User: How does this minibinder sit on its target, a bacterial universal stress protein?

Target: MYRHILVPTDGTSLSASAVKEAVSLAKTVGAMVTVLTVVHRLPTLGLGPSYPYADEFSRRAHADAERRLTEAEQEAKRGGVPCEVVKVEDRQPYEAIIETAGARGCDLIVMASHGRRGLSALVIGSETMKVLTHSKVPVLIYR

Starting design: MSKEEAIEEALDYADYYAEILKGKIISTRYEKKGKTHIVYIEVQVGKRIFEFGYIADEDDDYPEFALVKLYELNN

Predicted complex (target, then binder):
Amino acid sequence: MYRHILVPTDGTSLSASAVKEAVSLAKTVGAMVTVLTVVHRLPTLGLGPSYPYADEFSRRAHADAERRLTEAEQEAKRGGVPCEVVKVEDRQPYEAIIETAGARGCDLIVMASHGRRGLSALVIGSETMKVLTHSKVPVLIYR
Amino acid sequence: MSKEEAIEEALDYADYYAEILKGKIISTRYEKKGKTHIVYIEVQVGKRIFEFGYIADEDDDYPEFALVKLYELNN
Repeated sequence: MYRHILVPTDGTSLSASAVKEAVSLAKTVGAMVTVLTVVHRLPTLGLGPSYPYADEFSRRAHADAERRLTEAEQEAKRGGVPCEVVKVEDRQPYEAIIETAGARGCDLIVMASHGRRGLSALVIGSETMKVLTHSKVPVLIYR
Repeated sequence: MSKEEAIEEALDYADYYAEILKGKIISTRYEKKGKTHIVYIEVQVGKRIFEFGYIADEDDDYPEFALVKLYELNN
């Protein structure tokens, strides 16, 4: 039976629903959850490191990530489920997911089938497919 | 990787930045050079246009995505 569930969130309604389902599952099986979000920097090529919008972008991106994690913590609290949150900076989401699952000893990943863009008839987004390819633990895809 | 898949993945990357910047994606442009797919995406934030480049080589799992140009609309 699962004991520690990793659930990434990217701020979309689908990923928020995946958090709710992970919490519901965790409550049923007596597991805890780790909620992960990735924060990206404004990547520049040929514009130099002192580009004037980078600091403001960073502040906005971090504030958005904190809001996402706070909302997830409240969901876990409502479900009576122990919860940890992880904010990872400037990594590919699938790498962050795989590495966090290993580092935190997660035995299940619960994640949305896609990110901000829905695919037409196909359900699985590219980051989700990469998680499925690289994961050492079961992955439950929420759609 | 098809042209459509490259554009879709590039747009997925760009949507995050558009959201944080509170901007709107207003254009995409695609090129292919050998096994390399290149997608340029413009995000408008007020009078400013942020142009991002998505570069994916078919032999590499790690695309590059970066702001390559920023300019202001004159009006």

Reply: Its first helix lies against the target's His40, Phe57, Arg116 and Arg117, while its strands meet the target's Leu42 to Leu47 loop and Tyr53. All structures and outcomes here are computed predictions, with no binding measured.

User: What does leucine in place of the binder's Ile20 do?

Reply: Ile20, in the first helix, rests against target Phe57, Arg60, Ala61 and Asp64. The mutant ranks lower. Leucine keeps most of that packing but meets Arg60 through a backbone hydrogen bond, so isoleucine's shape may fit better.

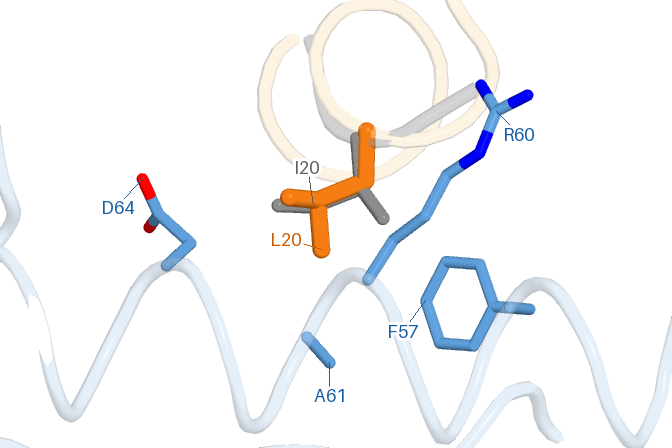
Leucine (orange) in place of Ile20 (gray), with target Phe57, Arg60, Ala61 and Asp64 (blue). Only one of the repeated predictions is pictured each time, with dashes for its possible hydrogen bonds; the text counts only contacts that most of the models share.

User: And histidine in place of Tyr62, with glycine in place of Ala66?

Reply: Tyr62, in a loop, packs and hydrogen-bonds with target Tyr94; Ala66, on the fourth strand, touches target Pro43 and Thr44. The ranking is essentially unchanged. Both new residues only graze the target, though binder Ile55 gains target Leu45, perhaps compensating.

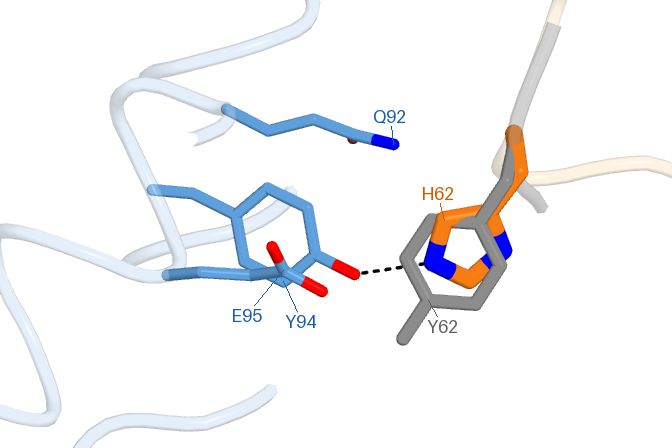
Histidine in place of Tyr62, near target Gln92, Tyr94 and Glu95.

User: Methionine in place of Glu8?

Reply: This helix residue skims target Gly118 and Leu119. Predicted binding stays about level. Methionine lies against target Arg117, apparently adding little.

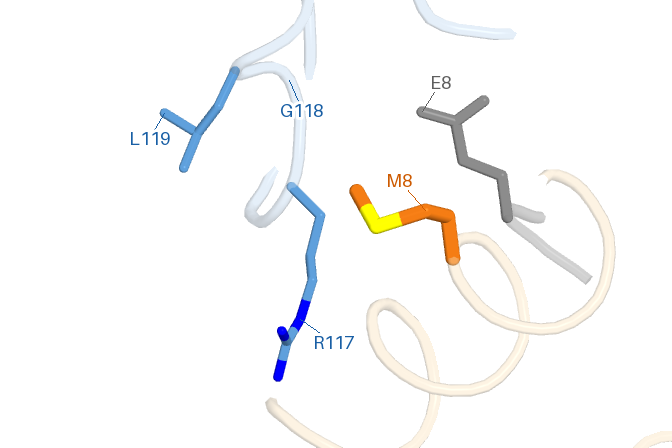
Methionine in place of Glu8, near target Arg117, Gly118 and Leu119.

User: What about leucine in place of both Tyr16 and Ile20?

Reply: Tyr16 hydrogen-bonds to the target's His40 backbone and touches His40, Phe57 and Arg116; Ile20, a helical turn away, shares Phe57. The modelled interface deteriorates. Leu16 loses the hydrogen bond and target Phe57, and Leu20 loses target Arg60. Either replacement could contribute.

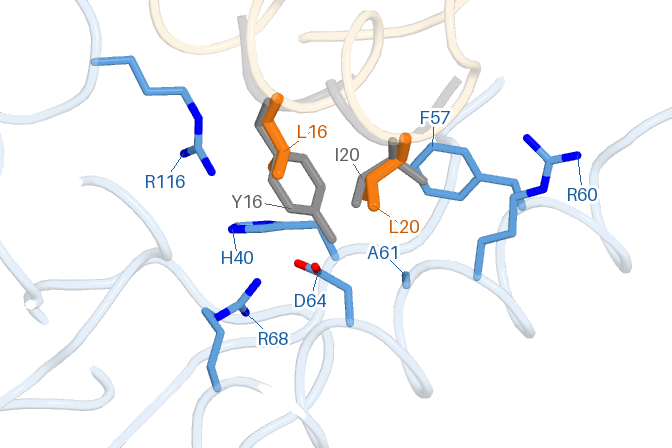
Leucines in place of Tyr16 and Ile20, near target His40, Phe57, Arg60 and Arg116.

User: Glutamine in place of Glu9?

Reply: Glu9, on the helix, brushes target Ser126. This mutant ranks about the same. Glutamine finds no lasting contact, suggesting a peripheral position.

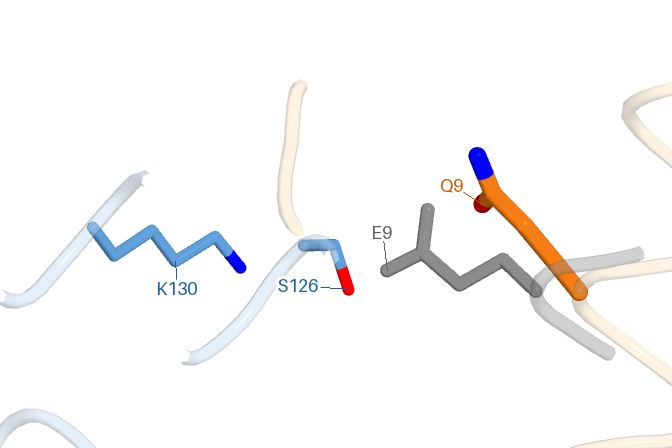
Glutamine in place of Glu9, near target Ser126 and Lys130.

User: Tyrosine in place of Ala66?

Reply: Ala66 sits against target Pro43 and Thr44. The mutant is predicted to bind more tightly and becomes the best design so far. Tyr66 covers target Leu45 and binder Phe52 gains target Pro43, although binder Leu67 loses its backbone hydrogen bond to Leu45. Burying more of this hydrophobic loop probably outweighs that loss.

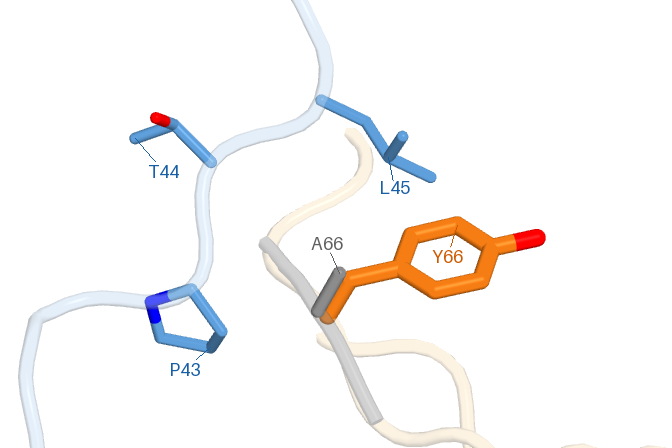
Tyrosine in place of Ala66, near target Pro43, Thr44 and Leu45.

User: Keeping Tyr66, what about tyrosine in place of Glu5 and isoleucine in place of Phe52?

Reply: Glu5, on the helix, has no stable partner; Phe52, on the third strand, touches target Leu42 and Pro43. The pair is computed to be unfavorable. Tyr5 packs against target Ser126 and hydrogen-bonds to its backbone, but Ile52 hardly reaches Pro43. Lost aromatic packing is a plausible cause, though neither replacement appears alone.

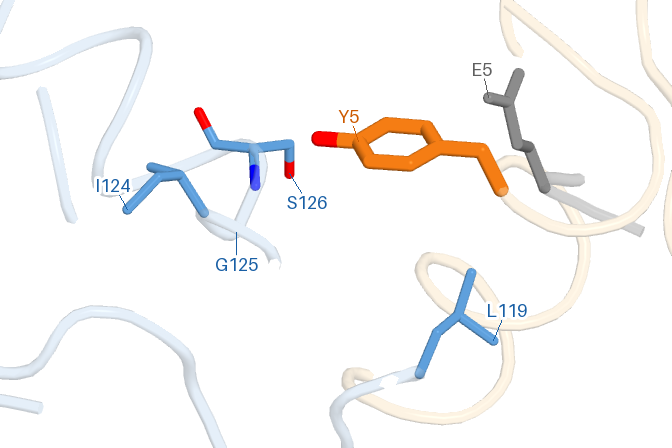
Tyrosine in place of Glu5, near target Leu119, Ile124 and Ser126.

User: Aspartate in place of Glu19?

Reply: Glu19 forms a salt bridge from the helix to target Arg116. The ranking hardly moves. Aspartate keeps the bridge, so the shorter acid seems sufficient.

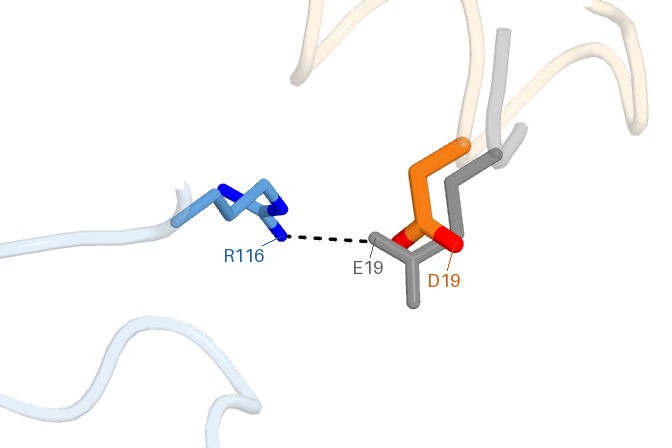
Aspartate in place of Glu19, near target Arg116.

User: Glutamate in place of Tyr16?

Reply: Tyr16 contacts target His40, Phe57 and Arg116. The mutant is a far poorer predicted binder. Glutamate forms a salt bridge with Arg116 but gives up His40 and Phe57. A charge pair apparently cannot replace the ring and its hydrogen bond.

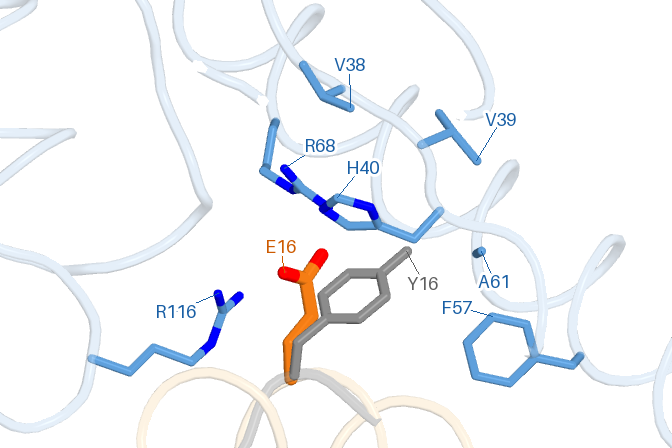
Glutamate in place of Tyr16, near target His40, Phe57 and Arg116.

User: Glutamate in place of Asp12?

Reply: From the helix, Asp12 hydrogen-bonds to the backbone of target Arg116 and Arg117. The replacement is computed to be roughly neutral. Glutamate trades those bonds for packing against Arg117, suggesting they are dispensable.

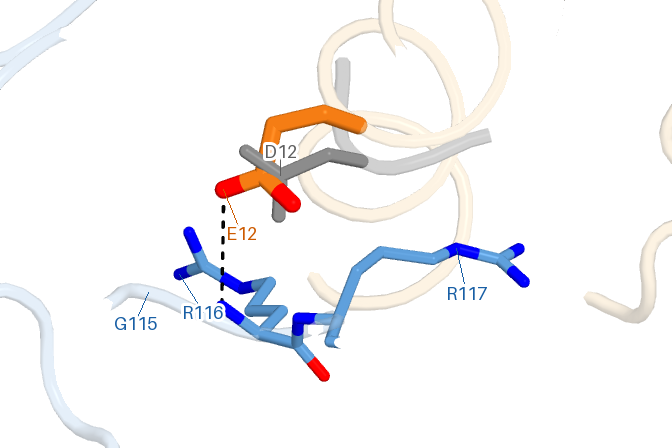
Glutamate in place of Asp12, near target Gly115, Arg116 and Arg117.

User: Arginine in place of Glu19, with phenylalanine in place of Leu21?

Reply: Glu19 pairs with target Arg116; Leu21, also helical, touches target Phe57, and its backbone hydrogen-bonds to target Arg60. The modelled interface improves, making this the best design so far. Arg19 forms a salt bridge with target Asp64 and a hydrogen bond to the target's Asp10 backbone, despite the like charge of target Arg68 nearby. Phe21 spans target Leu42, Glu56 and Phe57. The new charge pair, the broader packing or both could be responsible.

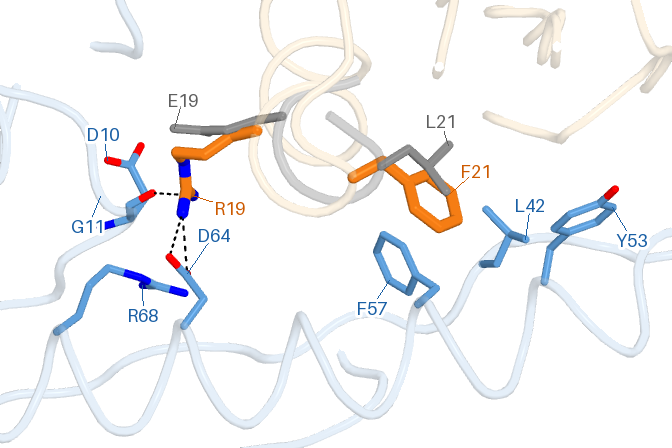
Arginine in place of Glu19 and phenylalanine in place of Leu21, near target Asp10, Leu42, Phe57 and Asp64.

User: With those carried forward, what about alanine in place of Arg19 and tryptophan in place of Lys69?

Reply: Arg19 holds target Asp10 and Asp64; Lys69, on the fourth strand, grazes target Leu47. This mutant ranks lower. Tryptophan reaches target Pro49, while alanine loses both of arginine's partners. That loss may be the cost, but the two effects cannot be separated.

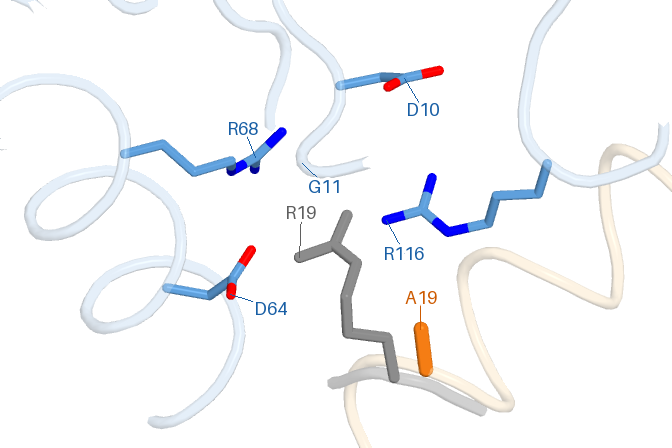
Alanine in place of Arg19, near target Asp10, Asp64 and Arg116.

User: Valine in place of Tyr16, with lysine in place of Arg48?

Reply: Tyr16 engages target His40 and Phe57; Arg48, on the third strand, lies against target Tyr53 and pairs with target Glu56. The mutant is predicted to bind much more weakly. Valine touches target His40 and Arg116, without the hydrogen bond or Phe57. Lysine hydrogen-bonds to Tyr53 but drops the salt bridge. The earlier Tyr16 mutants cast suspicion on valine, though lysine may contribute.

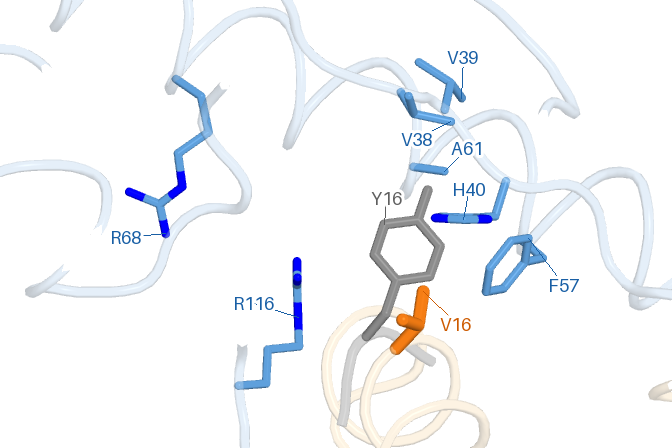
Valine in place of Tyr16, near target His40, Phe57 and Arg116.

User: Serine in place of Ile20?

Reply: Ile20 nestles among target Phe57, Arg60, Ala61 and Asp64. The replacement is computed to be strongly unfavorable. The modelled placement is too uncertain to read contacts from; small, polar serine presumably leaves this patch unfilled.

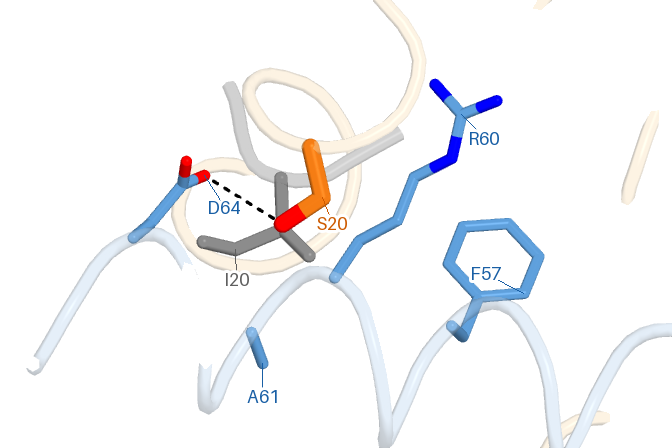
Serine in place of Ile20, near target Phe57, Arg60, Ala61 and Asp64.

User: Tyrosine in place of Phe21?

Reply: Phe21 lies against target Leu42, Glu56 and Phe57. The result is a poorer predicted binder. Tyrosine hydrogen-bonds to the target's Tyr53 backbone but leaves Leu42, and binder Asp15 loses its salt bridge to target Arg117. Accommodating the hydroxyl may pull the ring from its hydrophobic seat.

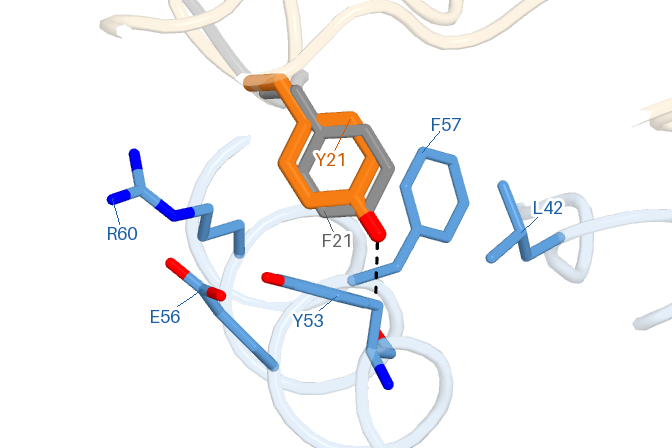
Tyrosine in place of Phe21, near target Leu42, Tyr53, Glu56 and Phe57.

User: Leucine in place of Tyr16, by itself?

Reply: Tyr16 touches target His40 and Phe57 and hydrogen-bonds to the His40 backbone. The modelled interface deteriorates sharply. Leucine retains only the His40 packing, suggesting that hydrophobicity without tyrosine's reach and hydroxyl is insufficient.

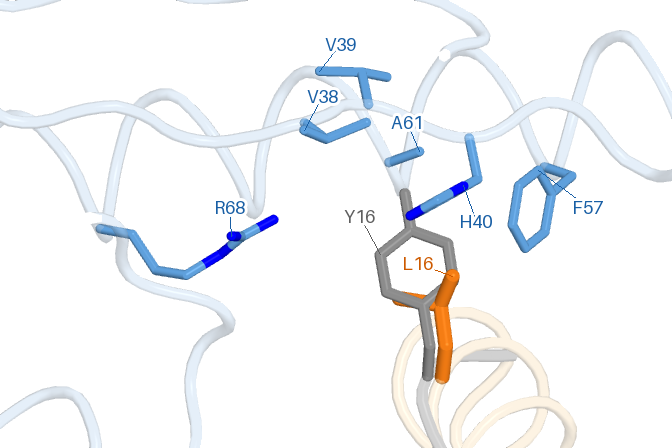
Leucine in place of Tyr16, near target His40, Phe57 and Ala61.

User: Which design is best overall?

Reply: The one with arginine in place of Glu19, phenylalanine in place of Leu21 and tyrosine in place of Ala66. It ranks higher than the start, and its interface is predicted with moderate confidence.

Final design: MSKEEAIEEALDYADYYARIFKGKIISTRYEKKGKTHIVYIEVQVGKRIFEFGYIADEDDDYPEFYLVKLYELNN

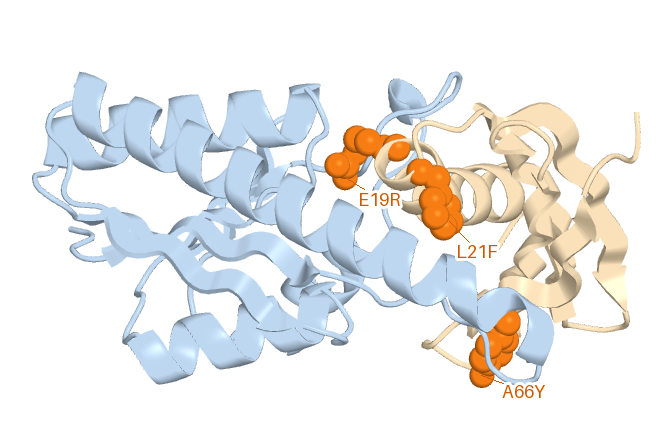
The final complex, with the target pale blue, the binder pale orange, and binder Arg19, Phe21 and Tyr66 as orange spheres.

User: What does this target want from a binder?

Reply: The predictions favor close hydrophobic packing around the target's Phe57 and its His40 to Leu45 loop. The clearest anchors are binder Tyr16, with its ring and hydrogen bond, and Ile20, where even leucine ranks lower. Tyrosine at binder position 66, against target Leu45, is favorable by itself.

At binder position 21, phenylalanine is preferred to tyrosine. Arginine at 19, facing target Asp64, and phenylalanine at 52 also look useful, though that evidence comes from paired replacements. Binder Tyr17 and Leu67 contact the same target loop, but no mutant tests them. Binder positions 8, 9, 12 and 62 tolerate the replacements tried.

The predictions argue against aliphatic or acidic side chains at binder position 16, a small polar one at 20, and giving up hydrophobic packing for an extra hydrogen bond or salt bridge.